# Designing a minibinder against a Fusibacter STAS/SEC14 domain-containing protein

The target is a STAS/SEC14 domain-containing protein from Fusibacter.

Target sequence: MERFKWDEINGNKVLYQDFSNLKKDEISDLLNQSHRVIEREGTKGIYVITNINAISFDRNTTKVFEEVSAQNKSYVKASALYGVGTWQKVAIETVGKLTGREFSVFKTEEEAKNWLRTINL

Starting minibinder: MTEKELDKRLDKFGDSEEAKGAFALALFYGKDKKVFKKAARKVIKNPGKDDPEAKEVIAVFEELLKQ

A model of the two together, with the target as the first chain:
């Protein structure tokens, strides 16, 4: 399954990331792959939309997420994640504040795409 | 309560949205208690489903907010 896909929406370069259904021991490796995918592309000012449906976060995977988020800061203008409820949303937003990243969390992919279509307004 | 004691109290909870979120939030308890408390207050206000596990997790967070 391809988990990373580049696209363009309204002139904005977008990375789609599929983190859905990952087990705890798979998340850290995919997060590091995400950094390599972004770094290899090299484009700054990108947007990211990530599917985290059925993901299992814990303390360790949250730590890796924070570290990778900081590493990607110079490349990513804003990031949307979708597929989680309120408690995981709060944790994700808190990582954003600690790392200086802007994370927005939605229930569905369509909501995340709509957010991207309007974020320069 | 120490960060390790918090982790142990949370270990008994299953895969509910609240349990997953609680594990993620436990990271902040050790790093910056002000960050943790702000996040914990947000989740207590939005408890999700009314079930016994969610209530137990909320009770743990309410205890930490009093410290």
């Amino acid at each position: 399954m391809e988990r990373f896909k580049w696209d363009e929406i309204n002139g904005n370069k977008v990375l789609y990331q599929d983190f859905s259904n990952l087990k705890k021991d798979e998340i850290s490796d995919l997060l590091n792959q995400s950094h390599r995918v972004i770094e290899r592309e090299g484009t700054k000012g990108i947007y990211v939309i990530t599917n985290i449906n059925a993901i299992s976060f814990d303390r360790n995977t949250t730590k890796v997420f924070e570290e990778v988020s900081a590493q990607n800061k110079s490349y990513v203008k804003a990031s949307a994640l979708y597929g989680v409820g309120t408690w995981q949303k709060v944790a994700i937003e808190t990582v954003g504040k600690l790392t200086g990243r802007e994370f927005s969390v939605f229930k569905t992919e369509e909501e995340a795409k709509n957010w991207l279509r309007t974020i320069n307004l | 309560m120490t960060e390790k004691e918090l982790d142990k109290r949370l270990d008994k909870f299953g895969d509910s949205e609240e349990a997953k979120g609680a594990f993620a939030l436990a990271l902040f308890y050790g790093k910056d208690k002000k960050v943790f408390k702000k996040a914990a207050r947000k989740v207590i206000k939005n408890p999700g489903k009314d079930d016994p596990e969610a209530k137990e997790v909320i009770a743990v967070f309410e205890e930490l907010l009093k410290q």

All structures and binding outcomes here are computed predictions, not measurements.

## Around the target's Asp58 and Arg59

What happens when the starting design, our first reference, receives F23Y, N46I and A54E? Binder Phe23 packs against the target's Asp58, Asn46 grazes its Thr86, and Ala54 has no steady partner. The step is predicted to be very harmful. No reliable pose emerges, so there are no new contacts to single out an edit.

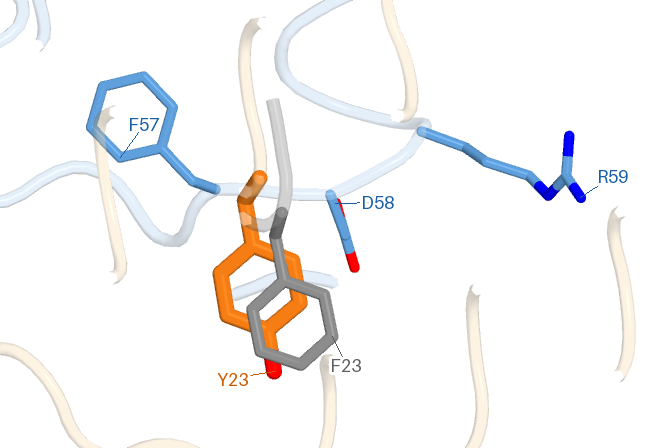
F23Y is shown near target Phe57, Asp58 and Arg59, with the old side chain gray, the new one orange and target residues blue. Each close-up shows one of several predicted models, with close polar atoms joined by dashes; a bond that most other predictions lack is treated as absent in the text.

How does A54E fare alongside E3P, which replaces a first-helix glutamate that forms a salt bridge with the target's Arg59? The pair is predicted to be harmless, and the reference stays. Pro3 hardly reaches Arg59, while Glu54 packs on the target's Trp87 and hydrogen-bonds to it. Either the salt bridge matters little or the new contact offsets its loss.

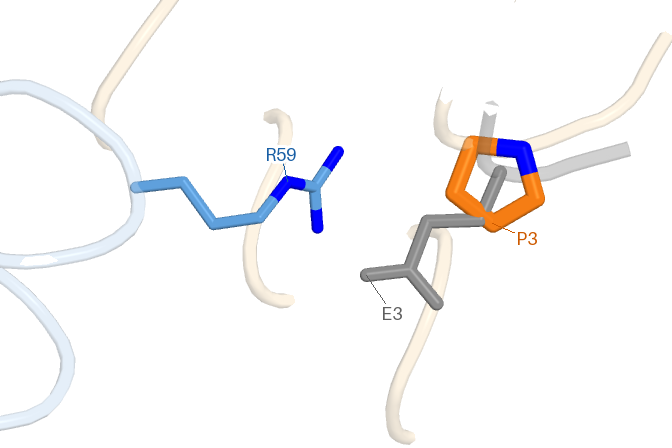
E3P is shown beside target Arg59.

What about E17P with A19G? Binder Glu17 lies in a loop against the target's Gly85, and Ala19, early in the second helix, has no steady contact. The calculation strongly disfavors the pair, and the pose becomes uncertain. Proline restricts a loop and glycine loosens a helix, so the trouble may lie in the binder's own backbone.

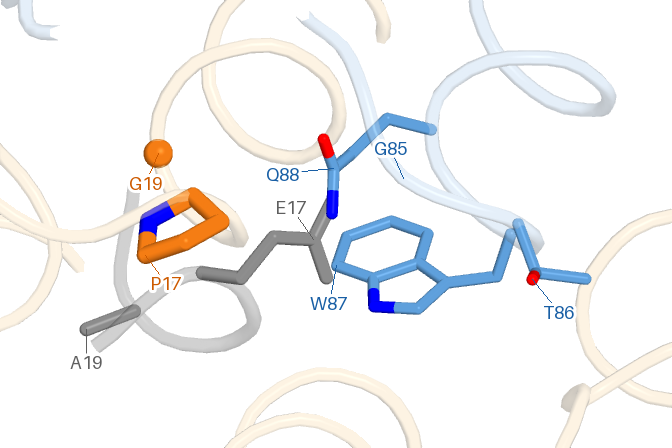
E17P and A19G are shown near target Gly85, Thr86, Trp87 and Gln88.

Suppose F23Y, at the contact with target Asp58, comes with A59S, at a fourth-helix position without a steady partner. What follows? This design is inferior by the score and has no dependable pose. Both failures involving Tyr23 make its added hydroxyl a suspect, though other edits accompany it each time.

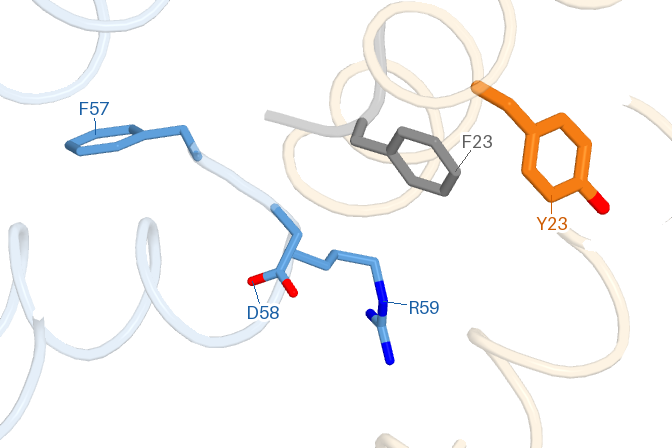
F23Y is shown by target Phe57, Asp58 and Arg59, with the variant laid onto the earlier pose.

What do D7E and A26E do near the target's Arg59, which forms a salt bridge with binder Asp7 and just brushes Ala26? They are predicted to be severely damaging. No convincing pose remains to show why, but evidently more acid near an arginine does not guarantee a gain.

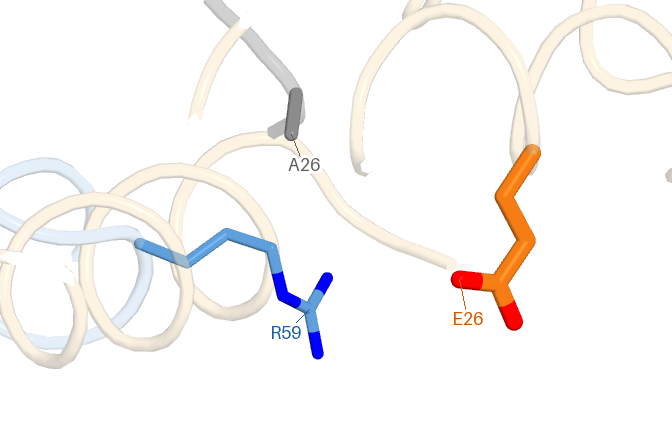
A26E is shown by target Arg59, with the variant laid onto the earlier pose.

## The target's helical face

What is the effect of D7Y, F28I and F61L? Binder Asp7 pairs with the target's Arg59, Phe28 rests on its Thr94, Val95 and Leu98, and Phe61 lies against its Trp87. The set is predicted to be tolerated, leaving the reference in place. Tyr7 packs on Arg59, which loses its salt bridges to positions 3 and 7, while Ile28 and Leu61 keep the old partners. Those two sites seem to accept nonpolar side chains without a ring.

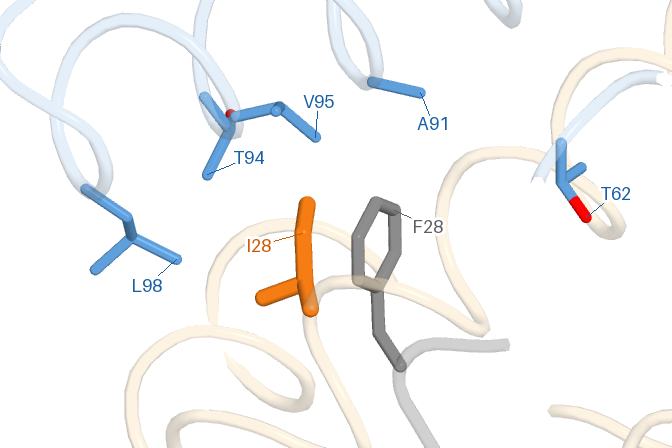
F28I is shown among target Thr62, Ala91, Thr94, Val95 and Leu98.

And if those same phenylalanines receive F28H and F61H, together with P47A in a loop that skims the target's Trp87? The modelled interface deteriorates sharply, with no trustworthy pose. Beside the previous step, this suggests that polar histidine suits these greasy surfaces poorly, although P47A may contribute.

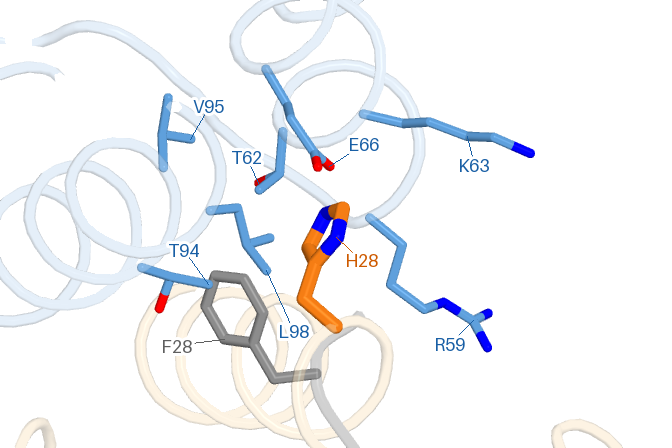
F28H is shown with nearby target residues, including Thr94, Val95 and Leu98.

Where do E17G and L27Y lead? Binder Glu17 touches the target's Gly85, and Leu27, in the second helix, packs on its Arg59, Thr62 and Lys63. The modelled interface improves, and this design becomes the reference. Tyr27 keeps the leucine's partners and reaches target Glu66, adding packing and a hydrogen bond, while Gly17 has no steady contact. Tyrosine plausibly suits this charged patch because its ring can lie along the side chains while its hydroxyl meets the acid. The credit stays with the pair, however.

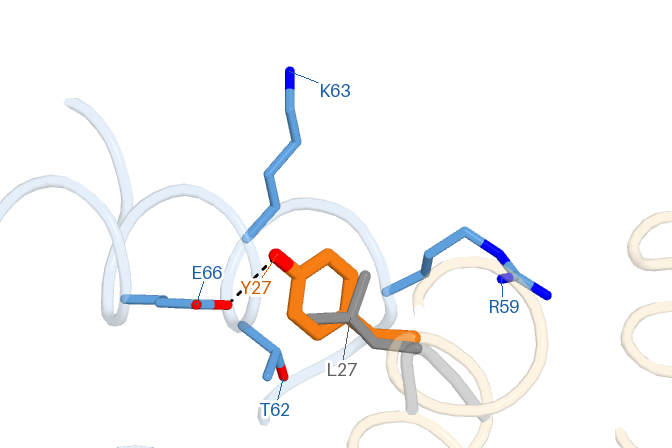
L27Y is shown against target Arg59, Thr62, Lys63 and Glu66.

## Between the target's Trp87 and Glu66

What comes of E18V with A54E? Binder Glu18 hydrogen-bonds to the backbone of target Thr86 and packs on Trp87, which Ala54 only grazes. The calculation neither favors nor disfavors the step, so it is not kept. Val18 retains the packing without the hydrogen bond, and Glu54 again packs on and bonds to Trp87. The gains and losses may simply balance.

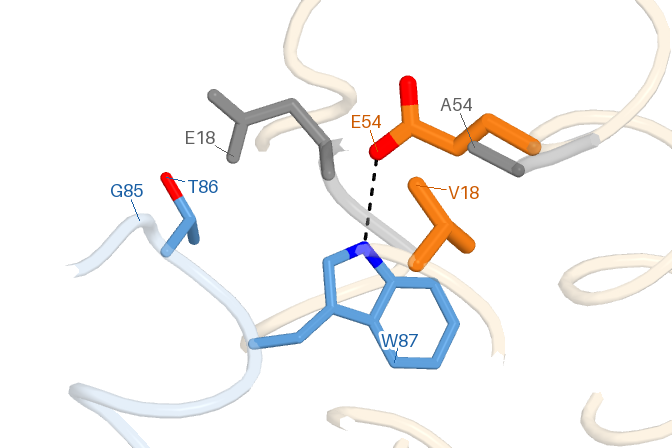
E18V and A54E are shown around target Gly85, Thr86 and Trp87.

How do K20A, G21A and Y27L compare with the reference? Binder Lys20 packs on the target's Gln88, Gly21 lightly touches Trp87 and Gln88, and Tyr27 bonds to Glu66. The result is far inferior by the score. Ala20 meets target Phe57, Ala21 presses on Trp87 and Gln88, and Leu27 falls short of Glu66. The lost hydrogen bond may matter, as may a methyl group where glycine allowed a close approach.

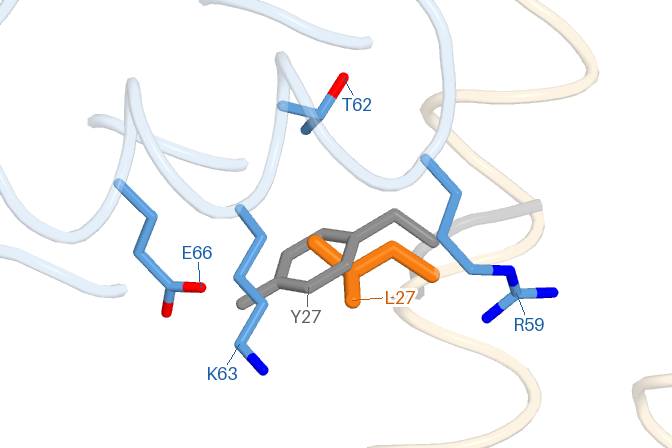
Y27L is shown against target Arg59, Thr62, Lys63 and Glu66.

What if the edits are D7K, D15Y and Y27W? Binder Asp7 and Asp15 form salt bridges with the target's Arg59 and Lys24 respectively, and Tyr27 holds Glu66. This step is predicted to be highly damaging and yields no reliable pose. Possible causes include a lysine facing an arginine, the loss of both bridges and a bulkier ring lacking the hydroxyl.

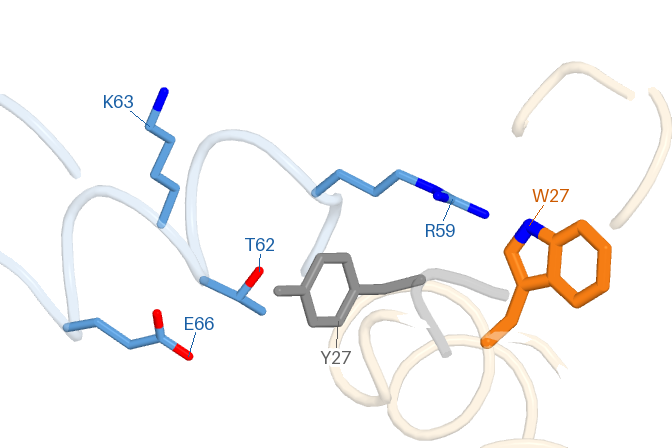
Y27W is shown near target Arg59, Thr62, Lys63 and Glu66.

How does the design respond to E3L and G21V? Binder Glu3 bridges to the target's Arg59, and Gly21 sits just off Trp87 and Gln88. The calculation disfavors the pair. Leu3 packs on Arg59 and Val21 on Trp87 and Gln88, but binder Phe61 loses Trp87 and the backbone of Ala26 loses its bond to Arg59. Since removing Glu3 was tolerated earlier, crowding at position 21 seems the likelier cause.

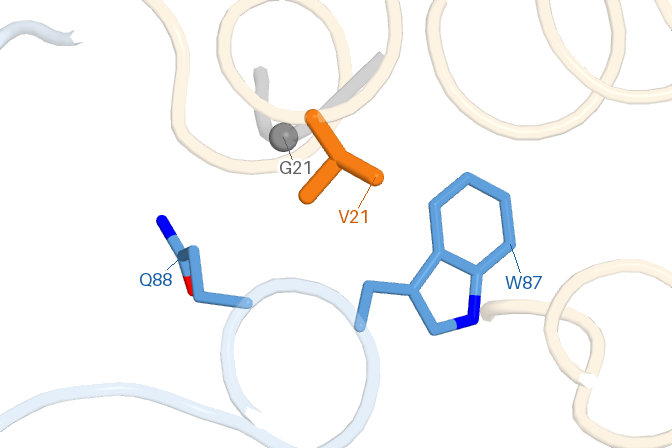
G21V is shown beside target Trp87 and Gln88.

What results from E18L and K20A, given that binder Glu18 contacts the target's Thr86 and Trp87, and Lys20 its Gln88? They are predicted to be harmless, and the reference is unchanged. Leu18 still packs on Trp87, and Ala20 touches target Ser56. Lysine thus seems to contribute little, which shifts suspicion for the earlier three-edit loss toward G21A and Y27L.

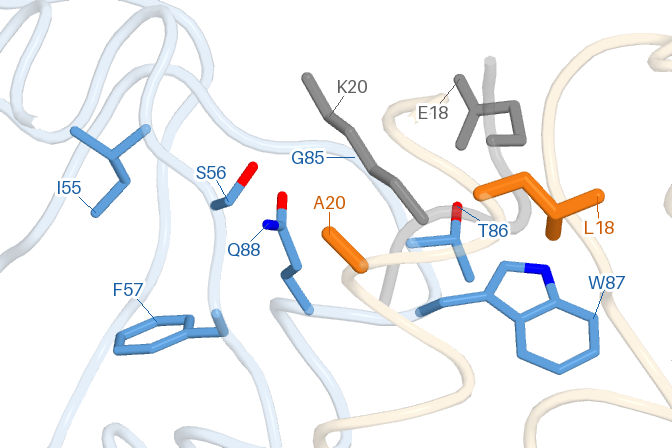
K20A and E18L are shown near target Ser56, Phe57, Thr86, Trp87 and Gln88.

## The binder's second helix and the target's Phe57

What do K20F, A24T and P47L bring? Binder Lys20 rests on the target's Gln88, Ala24 on its Phe57, and the backbone of Pro47 bonds to its Trp87. The step is predicted to be advantageous and supplies the new reference. The pose shifts, and Phe20 settles among target Ile52, Ile55, Phe57, Phe65, Leu81 and Ile92. Thr24 packs on Val95, Leu47 has no steady contact, and the backbones of binder Gly14 and Gly17 bond to Phe57 and Gln88 respectively. Tyr27 gives up its hydrogen bond to Glu66. Filling a hydrophobic pocket with an aromatic ring is the most plausible gain, though no edit is tested alone.

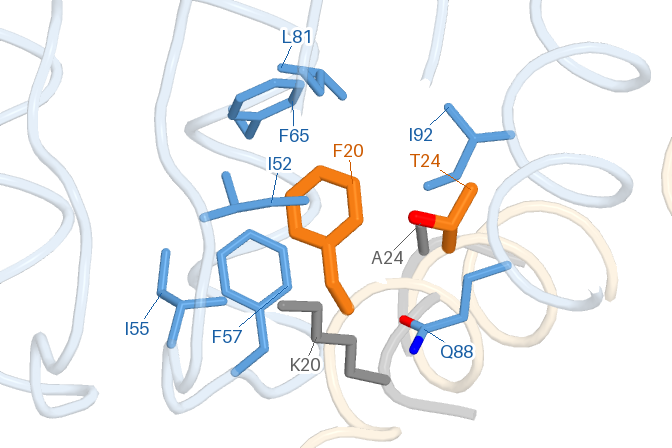
K20F and A24T are shown with target residues including Ile55, Phe57, Phe65 and Ile92, with the old binder laid onto the new pose.

What happens with F20G and F23Y, when binder Phe20 occupies that pocket and Phe23 lies on the target's Phe57 and Asp58? The modelled interface deteriorates greatly. Gly20 scarcely touches Phe57 and Gln88, and the backbone bond between binder Gly14 and target Phe57 disappears. Tyr23 adds packing on Arg59. The emptied pocket probably costs much, but the tyrosine may share the blame.

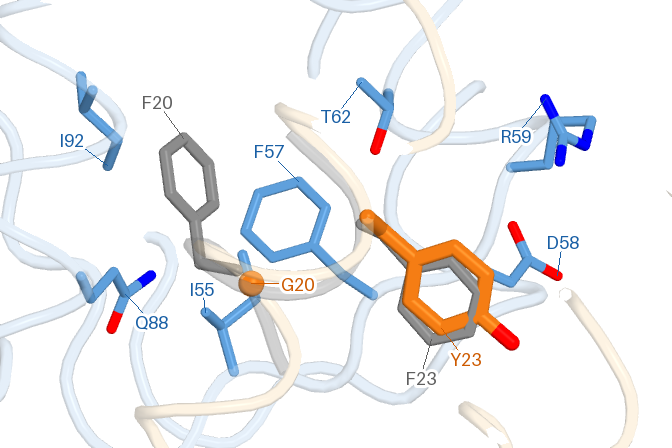
F20G and F23Y are shown near target Ile55, Phe57, Asp58, Arg59 and Ile92.

How do F20G and F23Y, at those same contacts, fare with A54E, whose alanine now packs on the target's Trp87? This version is also far inferior to the reference by the score. The pose moves, Gly20 has no steady partner, Tyr23 keeps only Asp58, and Glu54 barely reaches Trp87. The glutamate apparently cannot make up for the other edits.

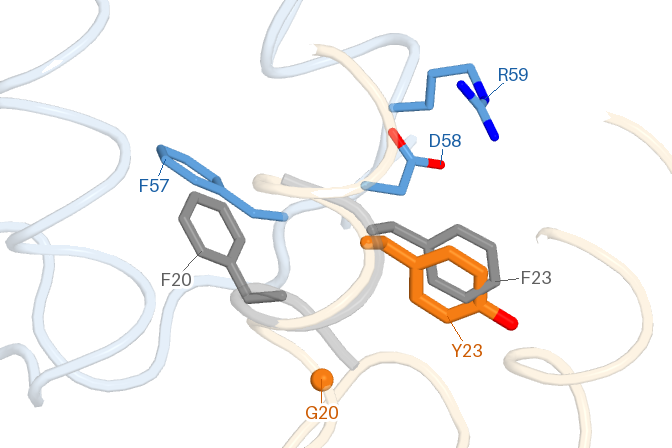
F20G and F23Y are shown by target Phe57, Asp58 and Arg59, with the old binder laid onto the new pose.

What about F23Y with N46I? Binder Phe23 packs on the target's Phe57 and Asp58, and Asn46, in the third helix, brushes its Val90. The pair is predicted to be very harmful. Tyr23 extends to Arg59 and Ile46 packs on Trp87, but binder Gly14 and Ala19 lose hold of Phe57. Those losses recur with Tyr23 even with Phe20 present, hinting that the hydroxyl disturbs the fit there.

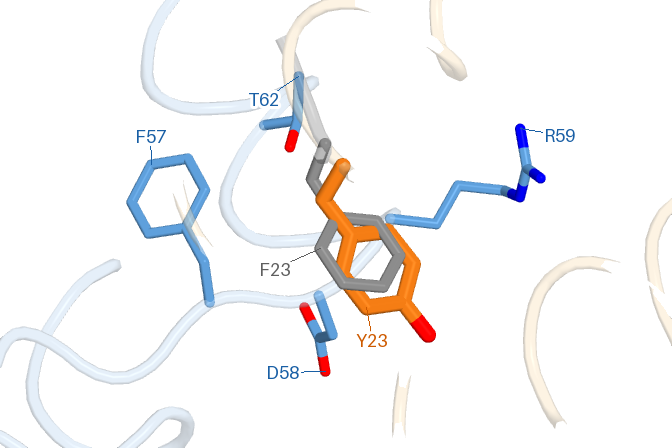
F23Y is shown against target Phe57, Asp58, Arg59 and Thr62.

What follows when N46I, beside target Val90, is paired with A19G, whose alanine now packs on target Phe57? The calculation heavily disfavors the step. Ile46 packs on Val90, but Gly19 almost loses Phe57, and the hydrogen bonds from binder Glu18 to Trp87 and from Gly21 to Gln88 vanish. Glycine may weaken both helix and packing. Ile46 is also suspect, since the Glu18 bond was lost in the previous step too.

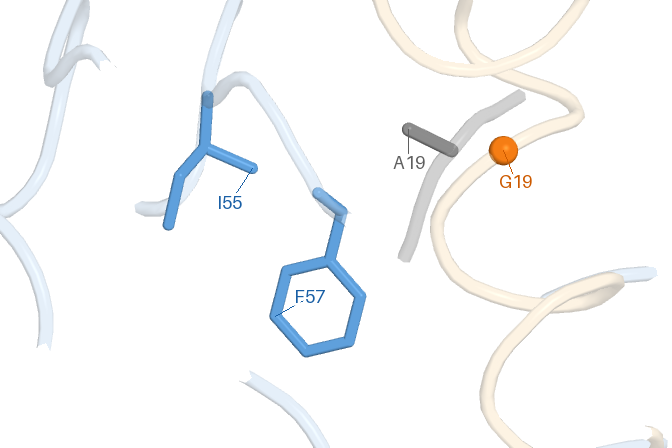
A19G is shown near target Ile55 and Phe57.

How do T24A, L47A and E62R perform? Binder Thr24 packs on the target's Val95, while Leu47 and Glu62 have no steady contact. They are predicted to be strongly damaging. Ala24 only skims Ile92 and Val95, Ala47 packs on Trp87, Arg62 finds no partner, and binder Phe28 loses target Glu66. Reduced packing at position 24 may contribute, but these modest changes do not fully explain so large a loss.

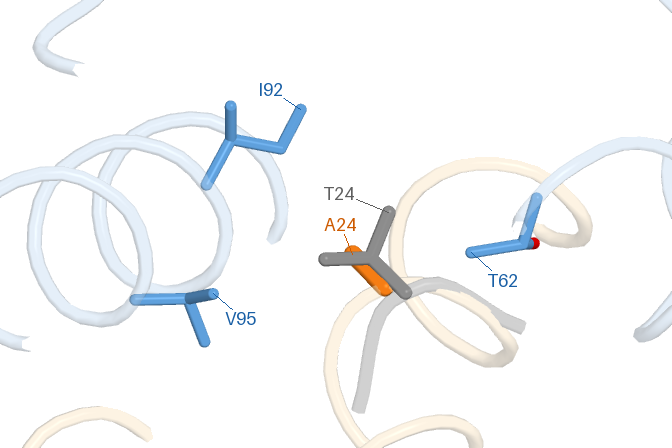
T24A is shown near target Thr62, Ile92 and Val95.

## What the target wants from a binder

The best design carries E17G, K20F, A24T, L27Y and P47L. It is far superior to the start by the score, and its interface is predicted with confidence.

Final sequence: MTEKELDKRLDKFGDSGEAFGAFTLAYFYGKDKKVFKKAARKVIKNLGKDDPEAKEVIAVFEELLKQ

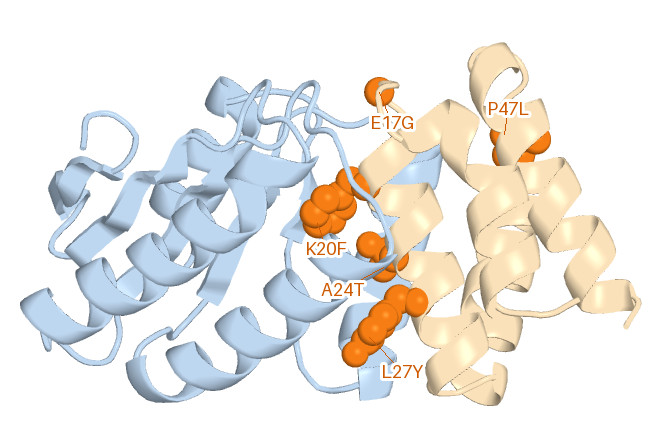
The final complex is shown with the target pale blue, the binder pale orange and side chains that differ from the start as orange spheres.

The predictions favor a second helix that places phenylalanine at binder position 20, in the hydrophobic pocket lined by the target's Ile55, Phe57, Phe65 and Ile92. Around it, they favor Ala19 and Phe23 against target Phe57, threonine at 24 against Val95, and glycine at 21, whose backbone bonds to Gln88. Farther along, they favor tyrosine at 27 against the target's Thr62, Lys63 and Glu66, and a nonpolar residue at 28 near Val95.

The target's Trp87 is covered by the binder's nonpolar Val43, Ala54, Val57, Ile58 and Phe61. Binder Asp7 pairs with target Arg59, although that bridge and the side chains at 3, 18 and 54 appear replaceable in the earlier pose.

The predictions disfavor designs with glycine at 19 or 20, a side chain at 21, tyrosine at 23, histidine at 28 and 61, or isoleucine at 46. Each was tested only alongside other edits, so these cautions remain inferences.